The target is a DUF2272 domain-containing protein from Klebsiella, possibly just one domain of it.

Target sequence: MPFSAQQLSQVVINEWDRWGTYPGTPNLKSQHLESQAKFSPIVHQYWQSIGADLDGTSPYAWSAAFICFCIKQIGYTGHDFPLKSYHSEYCAYIYAGKYPKFSLLDPELTPVQVGDIICKRRPDANGNYHEPLTYYSAISFYNNILVDDNNNFDSHSDIVIEVNDGTILAVGGNVSDAVASSTYDLTSNGGLNMNDAPFLAIIRINS

Starting binder sequence: MSLKERQLKRARKAWEQMKEEFIEVFEQLVNNPGASKKTQEKRIKFLRVIAENMARLAKEMEEVERELQ

Structure prediction before any mutation:
Amino acid sequence: MPFSAQQLSQVVINEWDRWGTYPGTPNLKSQHLESQAKFSPIVHQYWQSIGADLDGTSPYAWSAAFICFCIKQIGYTGHDFPLKSYHSEYCAYIYAGKYPKFSLLDPELTPVQVGDIICKRRPDANGNYHEPLTYYSAISFYNNILVDDNNNFDSHSDIVIEVNDGTILAVGGNVSDAVASSTYDLTSNGGLNMNDAPFLAIIRINS
Amino acid sequence: MSLKERQLKRARKAWEQMKEEFIEVFEQLVNNPGASKKTQEKRIKFLRVIAENMARLAKEMEEVERELQ
């Protein structure tokens, strides 16, 4: 695990501590943490990392801004990582080789490491999943995004802070309106279990 | 099947998908001369993006094949 990956994990843990959530917190979304006076300015900091003047009361998803914030906190800039408000957009740029300090990797075939950013597809409002559903099927969507950013699709990313036997613990922004953790299953090969979600990518800091 | 063999198999499938997409976009470009200038410019850009990513993926496939030998 490169030193930068350890630093990213620690930044994420520090942010998680600022929010005070813990694994399995019940009814977290009903607390509306992101819009509270304590937390809305923190969400503003995440938005500022990509140049947006928004906060936790704004009606926009901030999970990608959170990822960008964490990456900048370890010393990277917009020259090193694509600072975008869509996870699908920054994945497209990394896939295309535009940001060579990071790799885009197949989440089923790649053993997960601490400091990995894991990107999953989100369902539509009815709970139905649409393409792309896999690493390879996402490639043509990345081609479309690179031509026209209106082709972005709904997705979510978390940062891995802990790898256990058969599971991982990851932390992301805008998880139930907070910075909060999720637990995901690993396959016997150490990759992500697609039964949990349609994982599209691992973003890894290159050594 | 090893992880590298699975990686190669998936890469070949993705490359084939991009080849078919390239052909479709090219046919759209040449068979619709009356389409708007903006639409045709997007198609040309799309052909370039697809070709660049096919070349990158082919290079990755060569590297994986060497590792399997």
């Amino acid at each position: 695990m490169p030193f930068s990956a350890q630093q990213l994990s620690q930044v994420v843990i520090n942010e998680w501590d600022r929010w005070g959530t813990y694994p399995g917190t019940p009814n977290l979304k009903s607390q509306h943490l992101e819009s509270q006076a304590k937390f809305s300015p923190i969400v503003h900091q995440y938005w500022q990392s990509i140049g947006a003047d928004l906060d936790g009361t704004s009606p926009y998803a901030w999970s990608a801004a959170f990822i960008c914030f964490c990456i900048k906190q370890i010393g990277y800039t917009g020259h090193d990582f694509p600072l975008k408000s869509y996870h699908s957009e920054y994945c497209a740029y990394i896939y295309a080789g535009k940001y060579p300090k990071f790799s885009l990797l197949d989440p089923e075939l790649t053993p997960v490491q601490v400091g990995d950013i894991i990107c999953k597809r989100r369902p539509d409002a009815n709970g139905n999943y649409h393409e792309p559903l896999t690493y390879y099927s996402a490639i043509s969507f990345y081609n479309n995004i690179l031509v026209d950013d209106n082709n972005n699709f709904d997705s979510h990313s978390d940062i891995v802070i802990e790898v256990n036997d058969g599971t991982i613990l990851a932390v992301g922004g805008n998880v139930s309106d907070a910075v909060a953790s999720s637990t995901y299953d690993l396959t016997s090969n150490g990759g992500l279990n697609m039964n949990d979600a349609p994982f599209l990518a691992i973003i890894r800091i290159n050594s | 099947m090893s992880l590298k063999e699975r990686q190669l198999k998936r890469a070949r499938k993705a490359w084939e998908q991009m080849k078919e997409e390239f052909i479709e976009v090219f046919e759209q470009l040449v068979n619709n001369p009356g389409a708007s200038k903006k639409t045709q410019e997007k198609r040309i850009k799309f052909l370039r993006v697809i070709a660049e990513n096919m070349a990158r993926l082919a290079k990755e496939m060569e590297e994986v094949e060497r590792e399997l030998q």

All structures and effects described here come from computational prediction, not from measurement.

## Variant 1: R10H

R10H, in the binder's first helix, ranks lower than the starting sequence. R10 forms salt bridges with D106 and E108 in a target loop. Histidine is shorter and mostly neutral, so it is probably a poor partner for these acidic residues. The variant has no reliable predicted pose, and the starting sequence remains the parent.

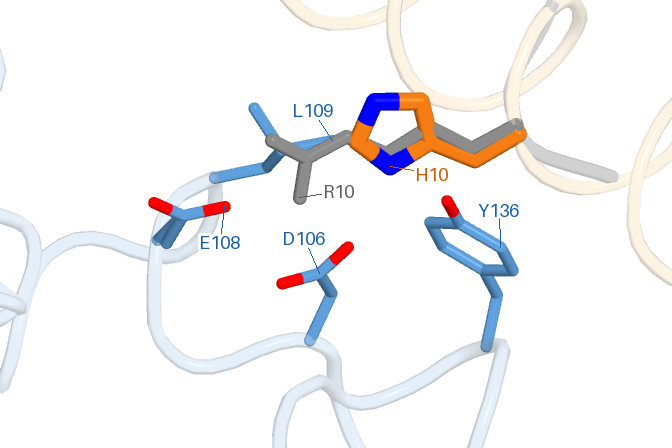
R10H overlaid on the parent's pose, with the old side chain in gray, the new one in orange, and target residues D106, E108, L109 and Y136 in blue. The close-ups each come from a single predicted structure, whose polar contacts are dashed; the text follows the consensus of the predictions, so the two can differ.

## Variant 2: R56E

R56E, in the second helix, is predicted to be very harmful. R56 hydrogen-bonds to the backbone of target Y95 and rests against A96. Glutamate cannot donate a hydrogen bond to a backbone carbonyl, which may explain why no convincing complex emerges.

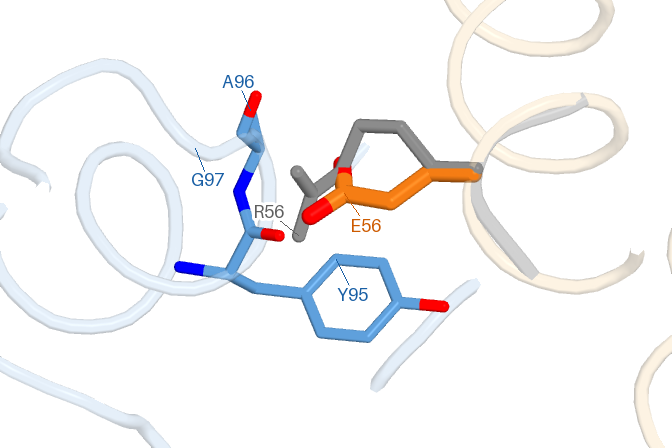
R56E overlaid on the parent's pose, beside target Y95, A96 and G97.

## Variant 3: R56F

R56F ranks far lower than the parent sequence, and its placement on the target is uncertain. Phenylalanine could in principle cover target A96, but it cannot replace the hydrogen bond to Y95. Since this side chain is neutral, the added negative charge in R56E is unlikely to be the whole explanation.

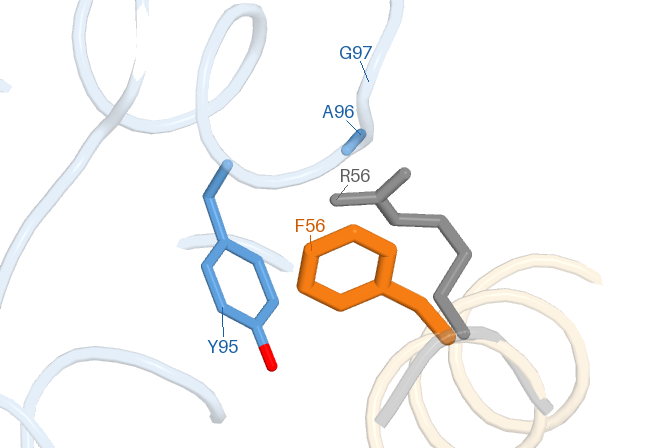
R56F overlaid on the parent's pose, with target Y95, A96 and G97.

## Variant 4: E21L

With E21L, in the first helix, predicted affinity is lower. E21 only grazes target S140, N143 and N144, and the variant yields no dependable pose, so the contacts say little about why. One possibility is that leucine is a poor neighbor for these polar side chains.

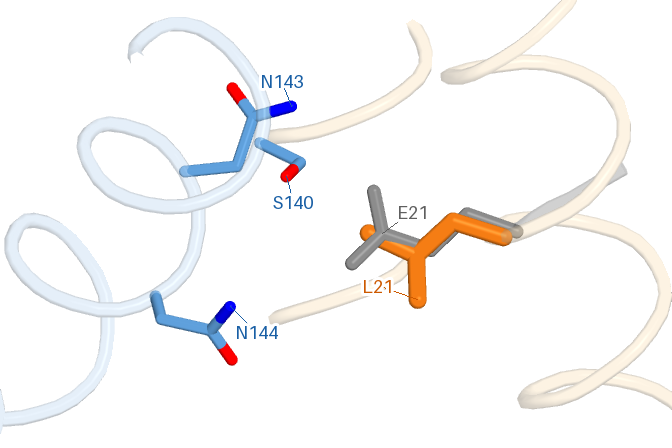
E21L overlaid on the parent's pose, near target S140, N143 and N144.

## Variant 5: R56M

R56M is strongly disfavored by the calculation, which cannot settle on a binding mode. Methionine mimics the long, flexible stem of arginine but lacks its charged, hydrogen-bonding tip. Reaching target A96 with a nonpolar chain is apparently not enough.

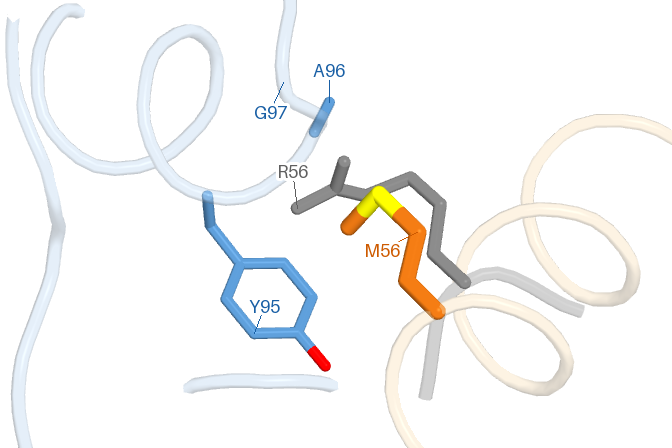
R56M with target Y95, A96 and G97.

## Variant 6: N53E

The N53E variant is predicted to bind much more weakly. N53, in the second helix, lies against target Y95 and hydrogen-bonds to N143. Its small amide can both donate and accept hydrogen bonds, whereas glutamate is longer, charged and only an acceptor. Any of these differences could matter, and there is no trustworthy pose to tell them apart.

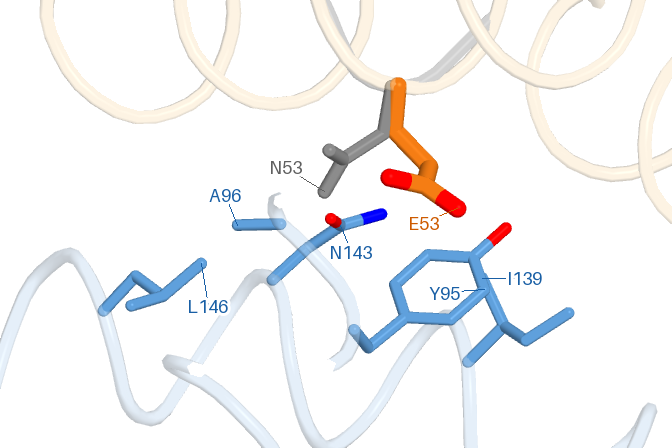
N53E overlaid on the parent's pose, among target Y95, A96, I139, N143 and L146.

## Variant 7: R56S

R56S also ranks far lower, again without a well-defined complex. Serine can donate a hydrogen bond but is probably too short to reach the backbone of target Y95. Together, the substitutions at this position suggest that arginine matters for its combination of length and a positively charged donor group.

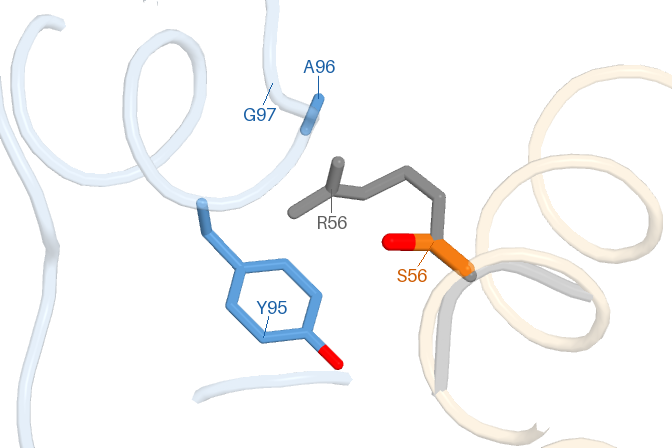
R56S overlaid on the parent's pose, next to target Y95, A96 and G97.

## Variant 8: E21Y

For E21Y, predicted affinity is much lower and the pose is unresolved. Tyrosine offers a hydroxyl to target S140, N143 and N144, but on a bulky ring. Like leucine, it removes the charge and adds hydrophobic surface, so this polar patch may prefer glutamate even when direct contact is minimal.

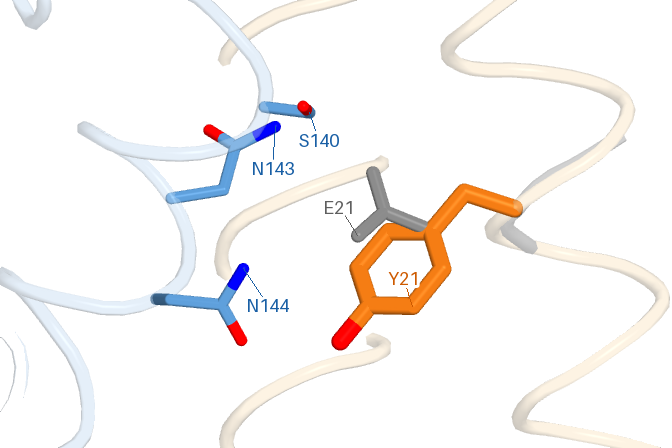
E21Y overlaid on the parent's pose, near target S140, N143 and N144.

## Variant 9: K45E

K45E, in the second helix, is predicted to be harmful. K45 just brushes target L146 and V147, and the variant cannot be placed with confidence. Those light contacts do not explain the loss, though a negative charge may be unwelcome so near target D148.

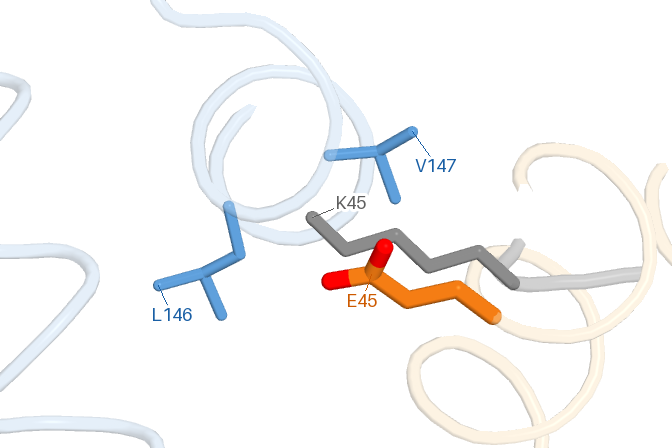
K45E beside target L146 and V147.

## Variant 10: F46M

F46M ranks far higher and becomes the parent sequence. In the second helix, M46 sits against the same target residues as F46 did: N143, N144 and V147. Elsewhere, binder L57 gains contact with target I139, while binder R10 loses its salt bridge to D106.

Because the partners at position 46 are unchanged, the gain may come from shape. Methionine is slimmer and more flexible than a phenyl ring, which could let the binder settle more snugly against the target helix.

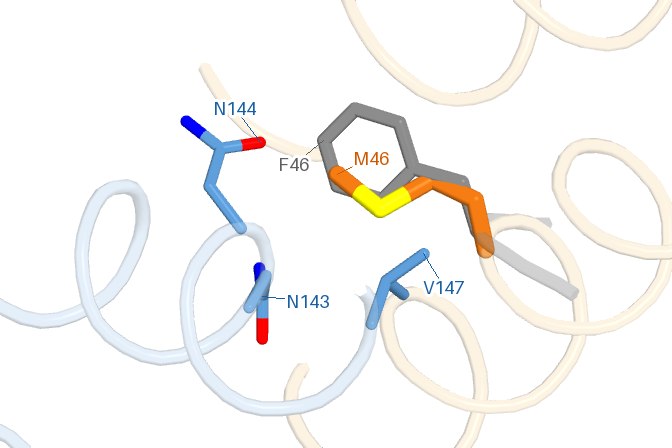
F46M with target N143, N144 and V147.

## Variant 11: A14L

A14L, in the first helix, is predicted to be very harmful. A14 lies against target Y136, and the leucine variant has no credible pose. When a side chain as short as alanine already touches an aromatic ring, there is often little room to spare, so leucine probably pushes the surfaces apart.

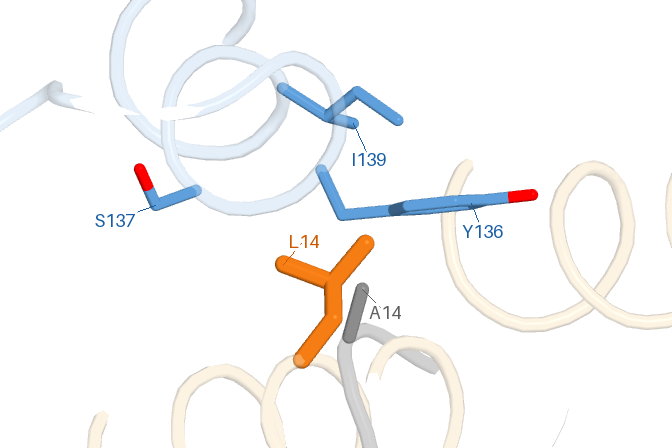
A14L near target Y136, S137 and I139.

## Variant 12: E60V

With E60V, the design ranks far lower. In the parent sequence, E60 on the second helix hydrogen-bonds to target Y136. Valine cannot make that bond, and its branched shape is less suited to a helix. Either could contribute, but the predicted complex is too uncertain to say.

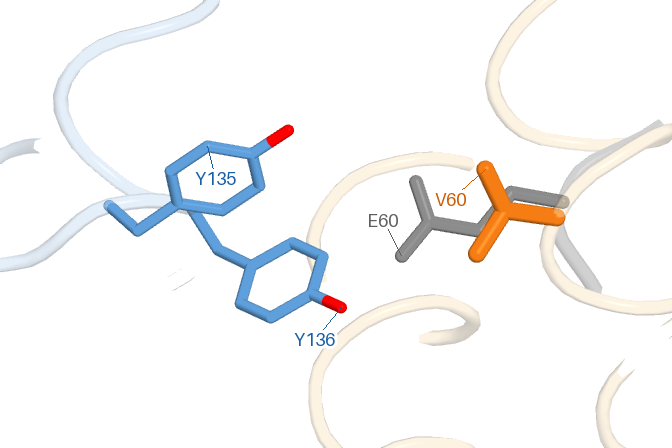
E60V beside target Y135 and Y136.

## Variant 13: M18N

M18N is favored by the calculation and is carried forward with F46M. In the first helix, M18 makes a nonpolar contact with target I139, whereas N18 hydrogen-bonds to target N143. Binder E60 also comes to rest against Y136, and binder V49 loses contact with V147.

Trading a hydrophobic contact for a polar one probably works here because target N143 offers a matching amide, while binder L57 is available to cover I139.

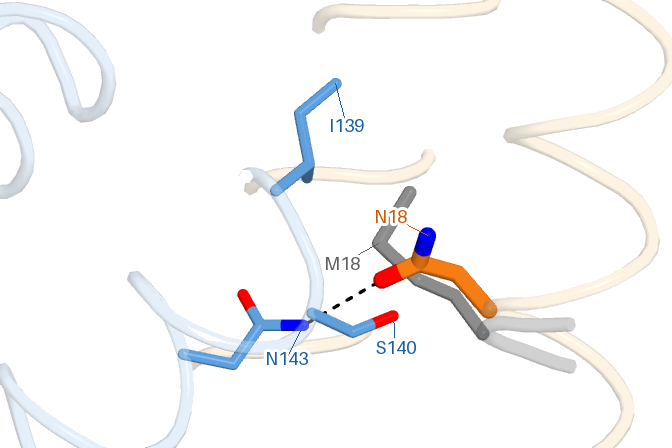
M18N with target I139, S140 and N143.

## Variant 14: N53K

N53K is strongly disfavored, with no dependable pose. It replaces the amide that touches target Y95 and hydrogen-bonds to N143 with a long, positive side chain. Since both charges fare badly here, the site likely needs something compact and neutral.

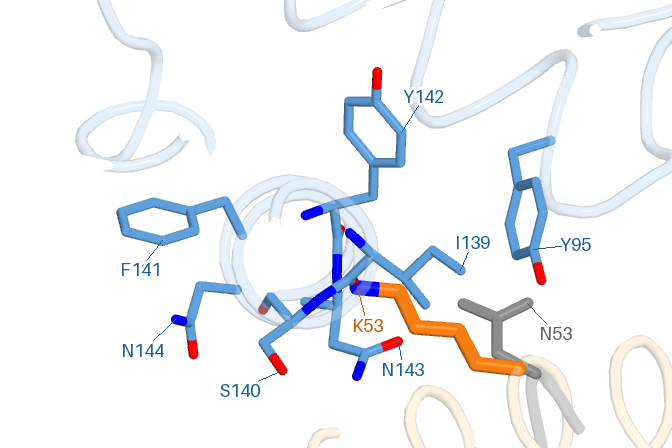
N53K overlaid on the parent's pose, with target Y95 and the stretch from I139 to N144.

## Variant 15: K45N

K45N gives a much lower predicted affinity. By now K45 lies properly against target V147, which the shorter asparagine hardly reaches. Binder E21 gains contact with S140 and a hydrogen bond to N143, and binder E52 forms a salt bridge with target K98. However, the binder's L3, Q7 and A11 lose their contacts with N189, L109 and Y136, respectively.

That pattern suggests a shift of the whole binder. Both K45E and K45N shorten the side chain and remove its positive charge, so either property may help hold the binder in place.

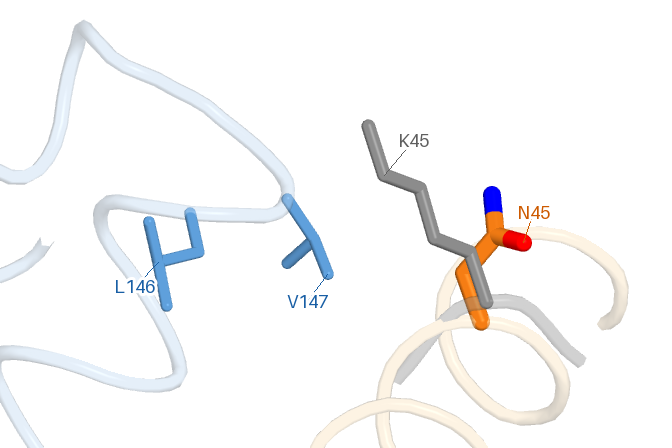
K45N beside target L146 and V147.

## Variant 16: K42R

The K42R variant is predicted to bind more weakly. Like the lysine, R42 on the second helix touches target V147 and D148 and forms a salt bridge with D148.

The differences appear in the binder's first helix. L3 moves from target N189 to P111, Q7 leaves L109, and R10 loses its salt bridge to E108, while R6 hydrogen-bonds to the L109 backbone and K9 touches that residue. The larger arginine may keep its local contacts at the cost of a poorer fit farther away.

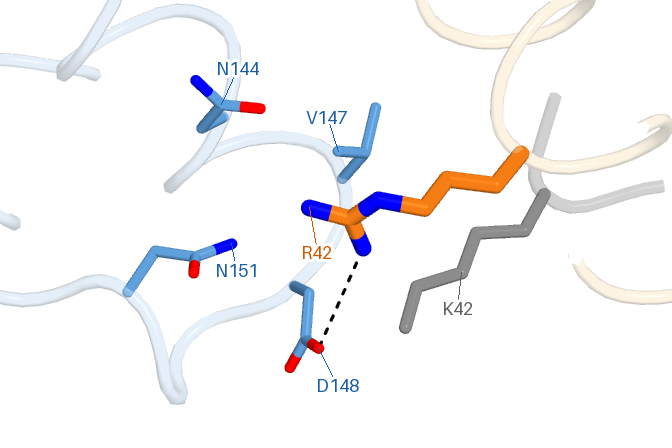
K42R with target N144, V147, D148 and N151.

## Variant 17: Q7S

Q7S is predicted to be helpful and joins the parent sequence. Q7, in the first helix, rests on target L109. Serine keeps that contact and adds a hydrogen bond to target Y136.

Around it, binder R6 gains a salt bridge with E108, N18 a hydrogen bond to S140, and L57 a backbone hydrogen bond to Y95, while E60 loses its hydrogen bond and packing with Y136. The smaller side chain may let the helix approach more closely while still supplying a polar group.

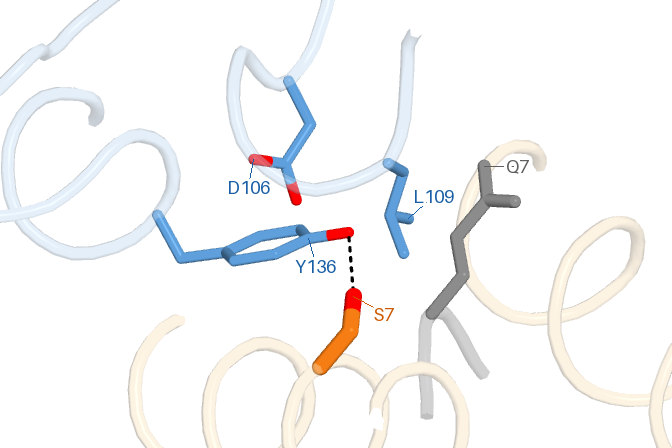
Q7S with target D106, L109 and Y136.

## Variant 18: L3V

L3V ranks higher and is kept. Near the start of the first helix, L3 touches target E108, L109 and N189, and valine retains only E108 and L109. In exchange, binder K4 reaches L109, S7 hydrogen-bonds to D106, and R10 lies against T134. As with Q7S, trimming a side chain seems to help its neighbors engage the target.

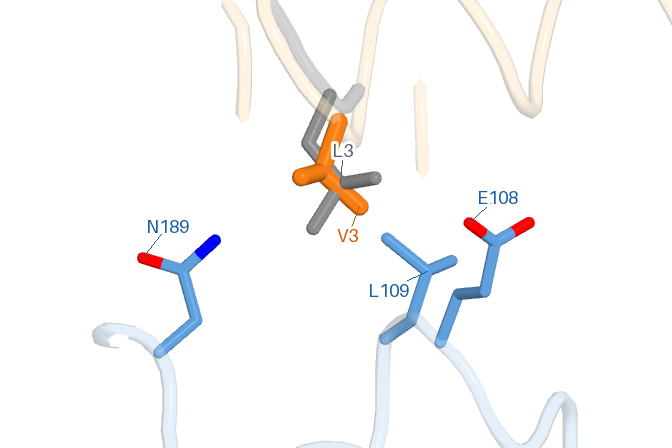
L3V near target E108, L109 and N189.

## The final design

The best design combines L3V, Q7S, M18N and F46M. It ranks far higher than the starting sequence, and its interface is predicted with confidence.

Final binder sequence: MSVKERSLKRARKAWEQNKEEFIEVFEQLVNNPGASKKTQEKRIKMLRVIAENMARLAKEMEEVERELQ

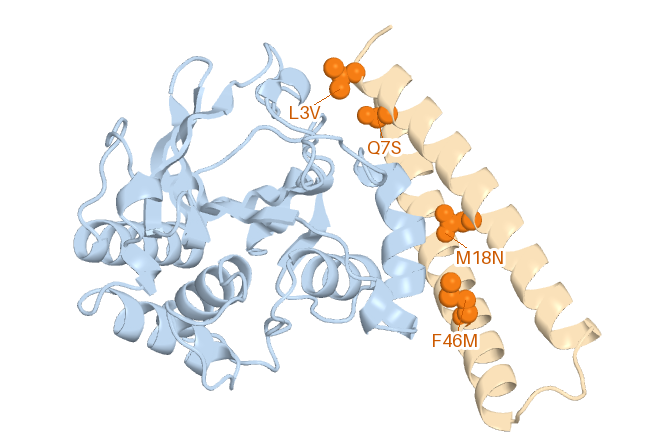
The final complex, with the target in pale blue, the binder in pale orange, and the side chains that differ from the start as orange spheres.

## What the predictions favor

At the target's acidic loop, the predictions favor small side chains alongside long positive ones. Binder V3 and S7 fit against L109, S7 hydrogen-bonds to D106, and R6 and R10 pair with E108. Histidine is a poor substitute at position 10. Target Y136 is surrounded by the binder's S7, R10, A11, A14 and L57, and position 14 is best kept small.

Along the target helix from S140 to V147, the preference is for polar partners and flexible packing. Binder N18 and N53 hydrogen-bond to N143, and N18 and E21 to S140. M46 covers N143, N144 and V147, supported by V49 and I50. Avoid long charged residues at 53, leucine or tyrosine at 21, and the original phenylalanine at 46. Near target V147 and D148, lysine is favored at both 42 and 45, and even arginine at 42 ranks lower.

Around target Y95, binder R56 hydrogen-bonds to the backbone of Y95 and A96, and every replacement tried is strongly disfavored. L57 covers target I139, while E60 ends up hydrogen-bonded to Y95 and Y135 and is preferred over valine. Overall, the calculation favors keeping these polar anchors and slimming selected side chains around them, rather than adding hydrophobic bulk.